Student: A phenylalanine on one of the target's strands meets several aromatic rings from our 64-residue minibinder. The target is a bacterial DUF4440 domain-containing protein.

Target sequence: MEISIQTQEIESLEKQLIEAIKKSDIPFLESVIHEDLRFIAPNGLIVTKEMDLDSHKNKTMLVESIVSKLEEIQIINDTAIVLIVYDTKGTMLGNPIEGRFRYLRVWKQFSNGYQIIAGSCIKIES

Starting binder: SMTEEEEEKKLQEVFKEVIEMFQKGNIVTVEEIENKLKAAGLDPSSKSPSARRYYLAFALFFAN

In silico complex, binder last:
Amino acid sequence: MEISIQTQEIESLEKQLIEAIKKSDIPFLESVIHEDLRFIAPNGLIVTKEMDLDSHKNKTMLVESIVSKLEEIQIINDTAIVLIVYDTKGTMLGNPIEGRFRYLRVWKQFSNGYQIIAGSCIKIES
Amino acid sequence: SMTEEEEEKKLQEVFKEVIEMFQKGNIVTVEEIENKLKAAGLDPSSKSPSARRYYLAFALFFAN
């Protein structure tokens, strides 16, 4: 087996995250997003945990489909760096929206499991 | 002073434009959104329920 146990755990979490985003699964998102998260959105906004959860709670966006391509998982001690591309479709404020985005996501292992501590994404040409 | 209903209508108009720009391939920065809000007579730092919902929606589509 060439894939580490940590890599397998991160691959599983990344799949669960996609489903949680599509379902607005607040309990799961709360469990995997670190309280001190900083995420940089493509428009330059710095997004916190509260902001991310609020977007799901307020139903201001709906992610209907994600087709993903995992590009890289790098395990560095208790930290995992993920490069993943999403082709995303959904609605935002009642308007259809879609795009292709490359994410950099950083997971850190804590006593109760991995949590996302940082990330960013950019819009890429499809 | 502006009512909540008036604020909501102006927010809808600004963010419809922002979404249309994005769908045409433009990247709309936070500064550009703030400038459009100011031009419409809105406060980019407003914490009203309507303002919070609209200001965050566009950026948060990508945060996950």

Tutor: That is target F101, part of a hydrophobic patch with M92, L93 and I97. Every structure and outcome we discuss is computed, not measured.

Student: If the binder carried L56F, A63R and N64D, would binding get stronger?

Tutor: No, predicted binding stays about the same, so the start remains the working design. In the binder's tail, R63 leaves target F39 and hydrogen-bonds to target S55 and H56. D64 puts a negative charge near target D52, which may cancel any benefit.

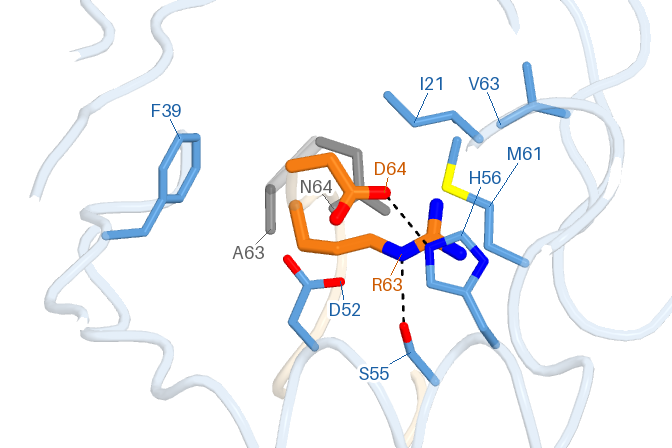
N64D and A63R, with old side chains gray and new ones orange, near target F39, D52, S55 and H56 in blue. Throughout, dashed lines are the polar contacts of just the one model drawn; the text goes by what most predictions agree on, which may be fewer bonds.

Student: What's the effect of R52H and L60N?

Tutor: Neutral, by prediction, so neither is kept. In helix 3, N60 trades packing against target V47 and M51 for contact with target D52 and a hydrogen bond to S55, perhaps an even exchange. Binder position 52 hardly engages either way.

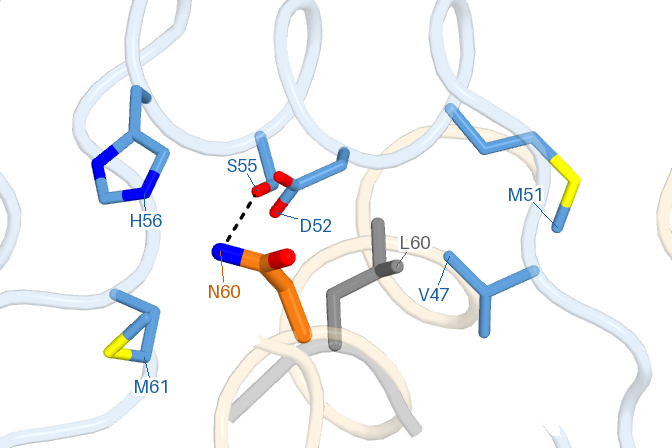
L60N near target V47, M51, D52 and S55.

Student: Does F61L with F62G enhance binding?

Tutor: Yes, it enhances predicted binding and becomes the working design. In the tail, L61 keeps target I97 but gives up M61, M92 and F101, while G62 only grazes the surface. Lost contacts don't explain a gain, though two adjacent rings may have crowded the tail.

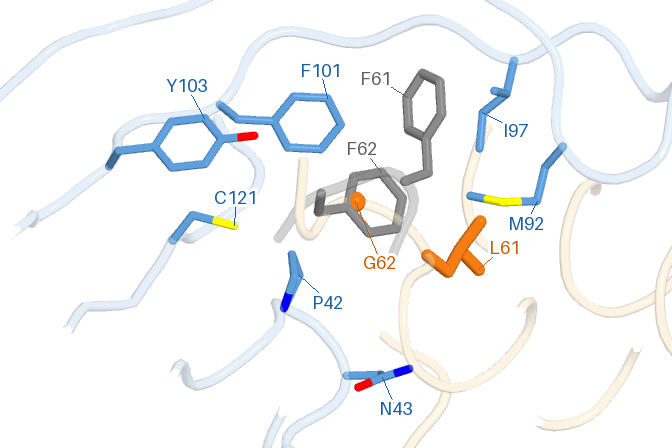
F61L and F62G near target M92, I97, F101 and Y103.

Student: Should F15S with V30I count as a gain of binding?

Tutor: No, it is predicted to lose binding and is dropped. In helix 1, F15 rests against target M92 and N95, whereas small, polar serine scarcely reaches the target. In helix 2, I30 loses valine's contact with target L45. Either loss could matter.

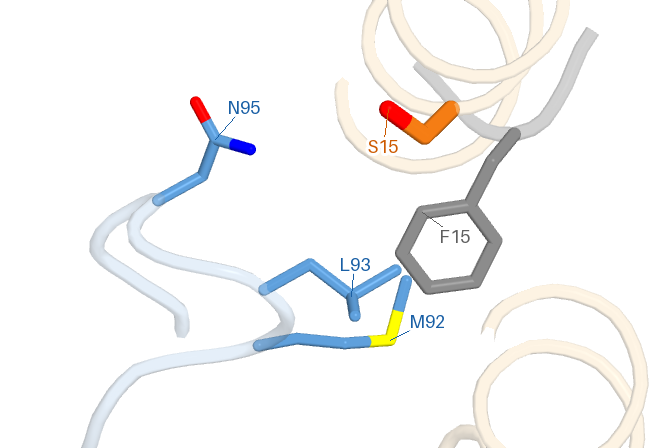
F15S near target M92, L93 and N95.

Student: Is Q23H with F58S stronger or weaker than the working design?

Tutor: Weaker in the prediction, so we leave it. H23 keeps target I97 and adds a hydrogen bond to the target's E98 backbone. S58 retains the backbone bond to target N43. These contacts offer no clear cause.

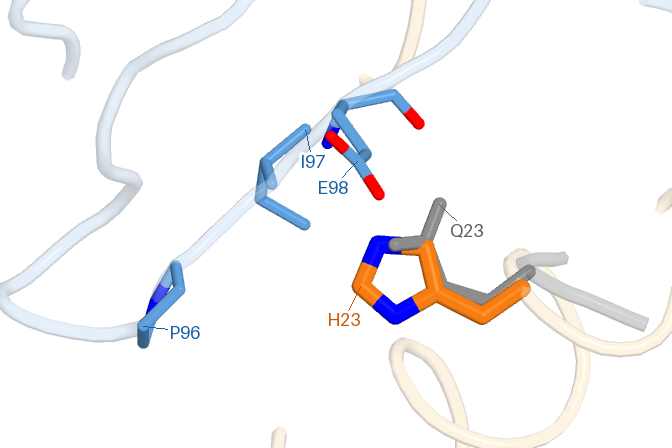
Q23H near target P96, I97 and E98.

Student: Would I27T, F58W and L61K strengthen binding?

Tutor: No, it is expected to weaken, and none is kept. The binder cannot be placed reliably, so its new contacts are unknown. Putting a charge where L61 meets hydrophobic target I97 is one plausible cost.

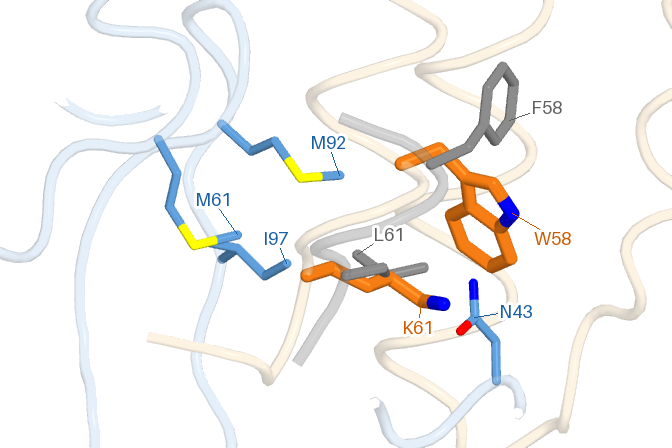
L61K and F58W near target N43, M92 and I97.

Student: What's the effect of F22T with L61F?

Tutor: Negative, as modelled, so the working design stands. Restored F61 regains target M92 and F101. However, binder F22 lies against target I97, F101 and K123, and threonine only brushes K123. Losing that ring may be the main cost.

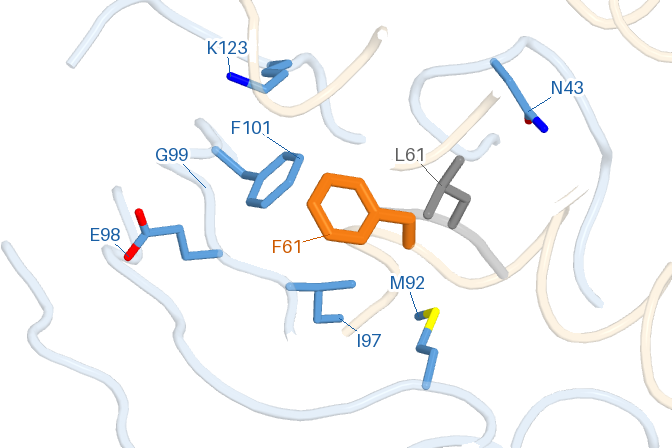
L61F near target M92, I97 and F101.

Student: Do R53L and A57I enhance binding?

Tutor: No, they reduce predicted binding and are discarded. Binder A57 sits against target L93, where branched isoleucine might fit poorly, while R53 is peripheral. With no dependable model of this complex, that remains a guess.

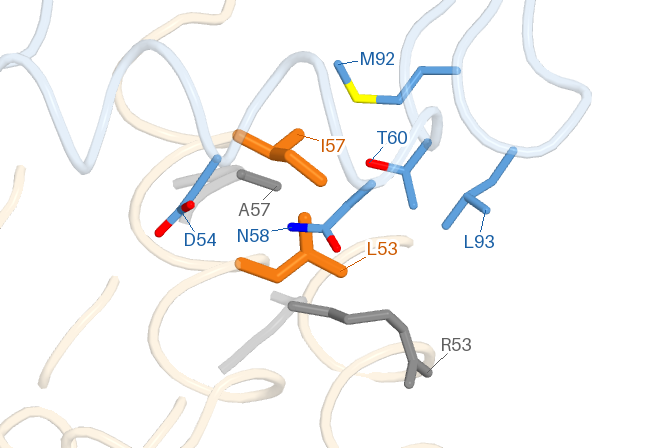
A57I and R53L near target T60, M92 and L93.

Student: Is A57S with A63V a gain-of-binding variant?

Tutor: No, it is computed to be neutral and isn't adopted. S57 keeps target L93 and adds M92, and V63 touches target F39 and A41 just as alanine does. Both positions seem to tolerate a little extra size.

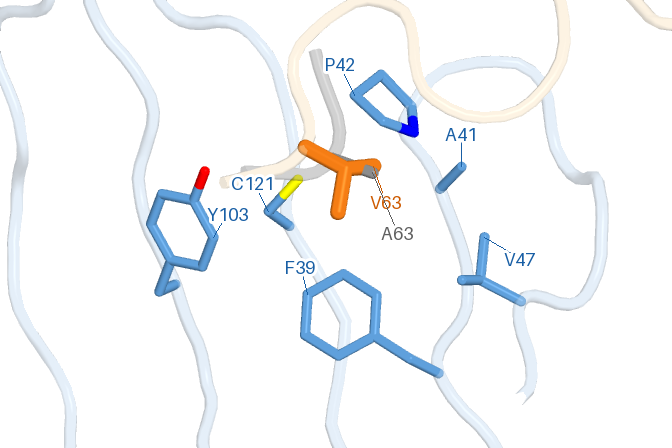
A63V near target F39 and A41.

Student: Do K16S, F22D and G62V make a stronger binder or a weaker one?

Tutor: A weaker one, by prediction, with its placement uncertain, so nothing carries forward. Aspartate replaces the ring lying on target I97 and F101 with a charge, and valine restricts the tail's backbone more than glycine. Either could hurt, while binder K16 has little contact to lose.

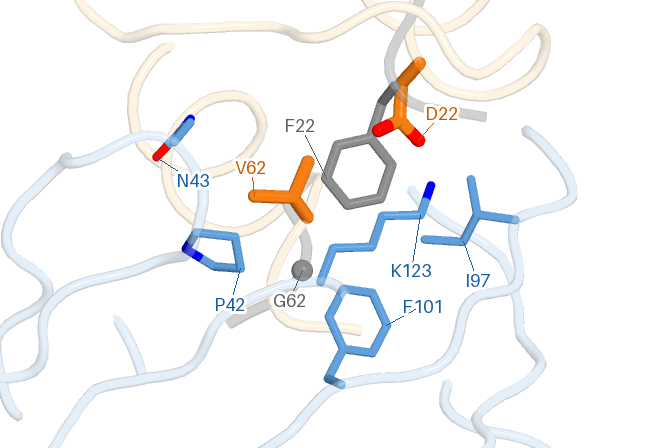
F22D and G62V near target P42, I97, F101 and K123.

Student: If the binder carried F15L and N64F, would it bind more strongly?

Tutor: Yes, predicted binding strengthens, and both join the working design. The terminal F64 keeps asparagine's contacts with target M61 and V63 and its backbone bond to Y103, and also reaches target T88, G90, I97 and F101. The ring probably fills a largely hydrophobic pocket. Binder position 15 shifts from target M92 and N95 to L93, so it may contribute too.

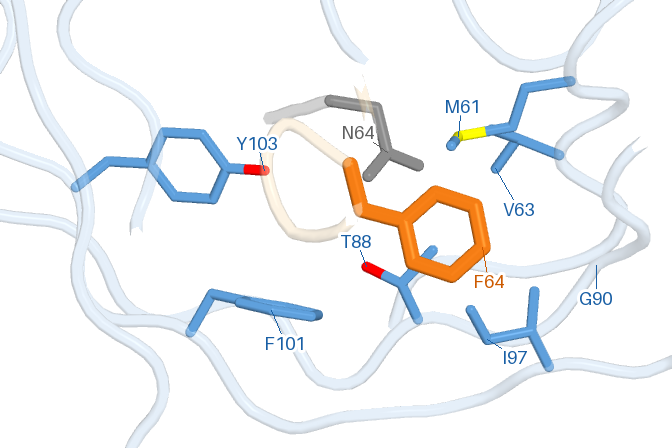
N64F near target M61, V63, T88, I97 and F101.

Student: What do F22Y and Y54S do to binding?

Tutor: Negative is the prediction, so both are dropped. Y22 holds target F101 and K123 but loses I97, and S54 nearly lets go of target L93. Binder F64 also loses target T88 and I97 while gaining I21. Poorer coverage of the hydrophobic patch is a likely reason.

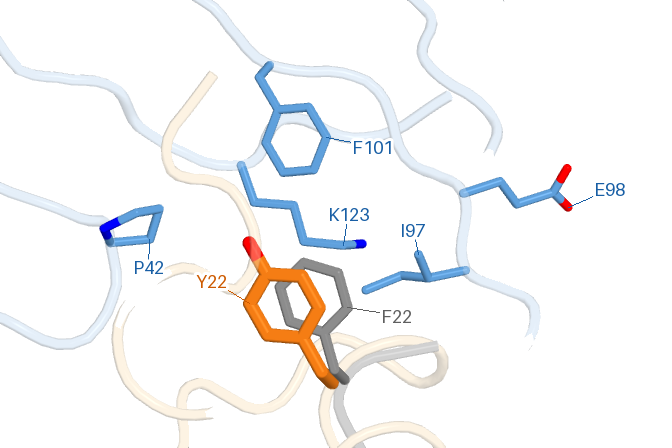
F22Y near target I97, F101 and K123.

Student: Does I19H with L56T enhance binding?

Tutor: No, predicted binding falls sharply, and the pair is rejected. No trustworthy arrangement emerges. In the working design, I19 contacts target N95 and I97, and L56 spans target M51, D54, S55 and T60. More polar replacements may undermine two separate supports at once.

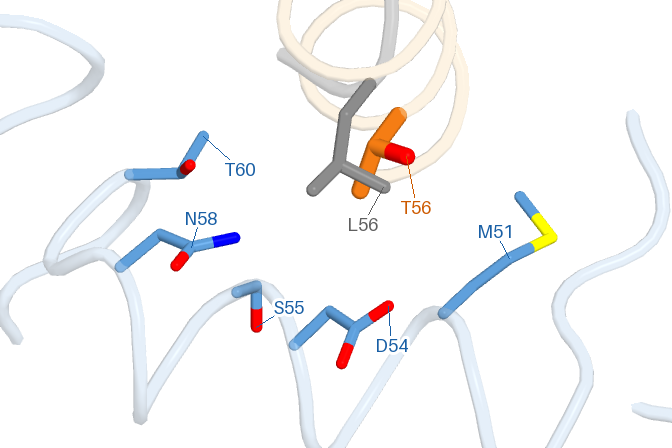
L56T near target M51, D54, S55 and T60.

Student: Should A57M, A59L and A63Y be considered a gain?

Tutor: No, they lose modelled binding and are set aside. Yet M57 adds target T60, L59 settles against target L45, and Y63 keeps target F39 while hydrogen-bonding to D52. The added contacts leave this loss unexplained.

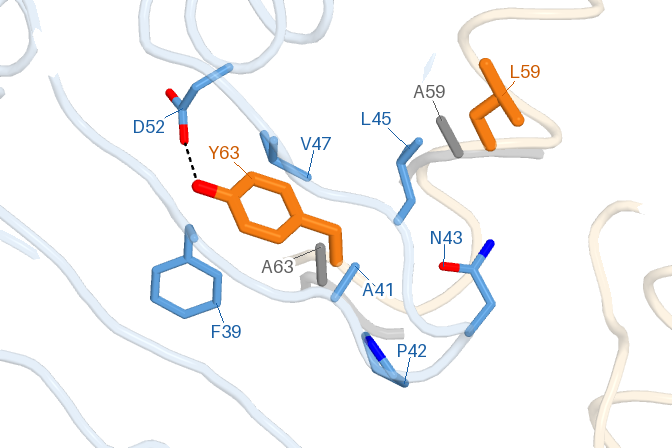
A63Y and A59L near target F39, L45, V47 and D52.

Student: Which describes V28P, L60I and A63H together, stronger or weaker?

Tutor: Stronger, as predicted, and all three are kept. I60 retains target V47 and swaps S55 for M92. H63 keeps target F39, adds V47 and hydrogen-bonds to D52. Tyrosine makes that bond too, so histidine's smaller size or the accompanying mutations may matter. P28, like valine, only skims target N43, though it could stiffen its loop.

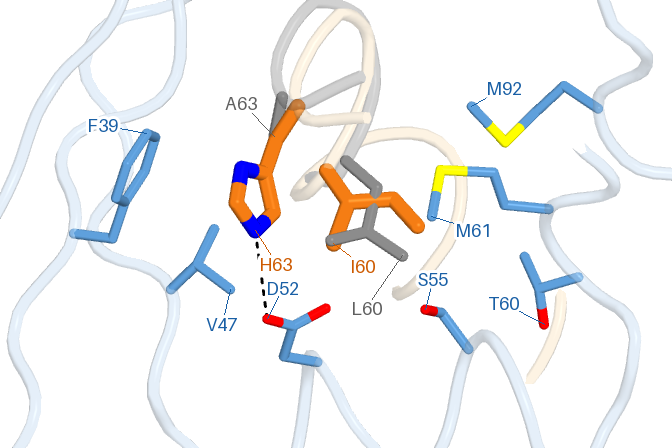
A63H and L60I near target F39, V47, D52 and M92.

Student: Would Q12N and V30K make binding stronger?

Tutor: Yes, it is predicted to strengthen, and both enter the working design. Binder Q12 has no lasting contact, but the shorter N12 hydrogen-bonds to target N95, which binder K16 now touches too. K30 preserves contact with target L45, presumably through its hydrocarbon stem. The N95 contacts are a plausible cause, though this round doesn't separate the mutations.

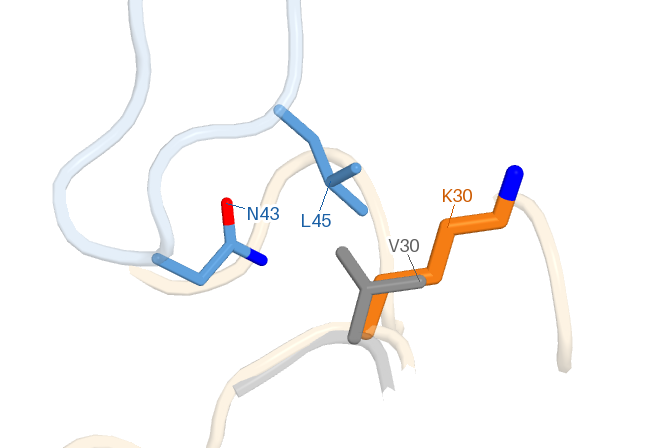
V30K near target N43 and L45.

Student: What's the effect of T3S, T29S and S50T?

Tutor: Neutral in the prediction, so the working design is unchanged. Binder positions 3 and 50 make no stable target contact before or after, and position 29 loses only a glancing touch with target N43.

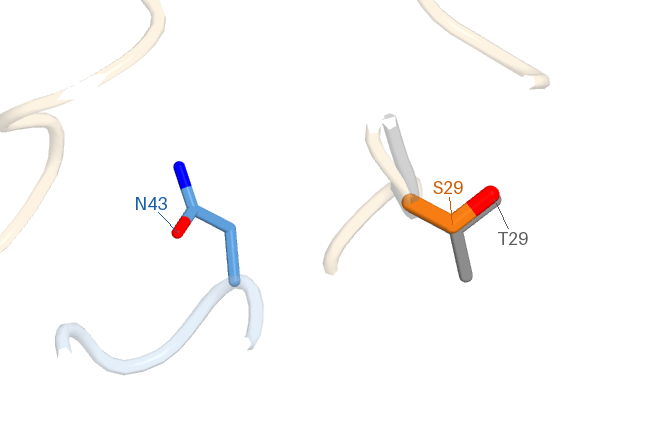
T29S near target N43.

Student: Does R53Y with L61V enhance binding?

Tutor: No, it reduces computed binding and isn't kept. Y53 gains target N58, but V61 barely reaches target I97, which leucine contacts. Binder Q23 and I60 also lose packing against target E98 and M61, respectively. Valine may be too short here.

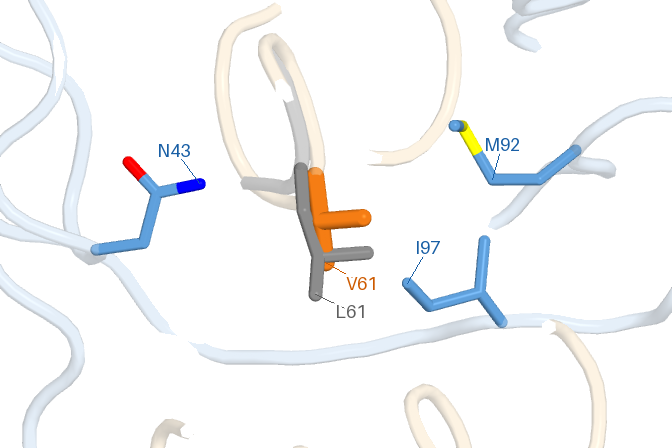
L61V near target N43, M92 and I97.

Student: Which design comes out best overall?

Tutor: The one carrying Q12N, F15L, V28P, V30K, L60I, L61 in place of F61, F62G, A63H and N64F. It is predicted to bind far better than the start, with a confidently modelled interface.

Final binder: SMTEEEEEKKLNEVLKEVIEMFQKGNIPTKEEIENKLKAAGLDPSSKSPSARRYYLAFAILGHF

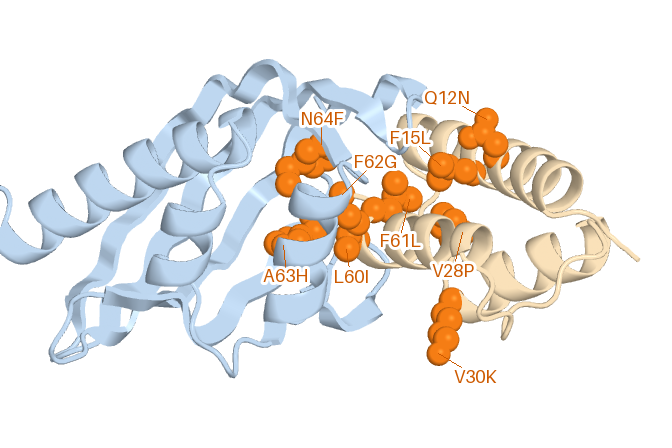
The final complex, with the target pale blue, the binder pale orange and side chains that differ from the start as orange spheres.

Student: So what does this target want from a binder?

Tutor: The mutations come in groups, so preferences at single positions are inferences. The predictions favor hydrophobic coverage of target M92, L93, I97 and F101, supplied by binder L15, I19 and F22 in helix 1 and Y54, A57 and I60 in helix 3. Binder L56 extends the packing to target M51 and T60.

In the binder's tail, they favor medium-sized leucine at 61 beside glycine at 62, histidine at 63 against target F39 and D52, and phenylalanine at 64 against target M61, V63 and F101. Hydrogen bonds surround this packing: binder N12 to target N95, binder Q23 to the target's E98 backbone, and the binder's backbone to target N43 and Y103.

They disfavor designs that replace binder F22, even with tyrosine, put more polar residues at 15, 19, 54 or 56, or shorten or charge L61. Nor do they reward bulk for its own sake: enlarging binder positions 57, 59 and 63 together adds contacts yet lowers predicted binding.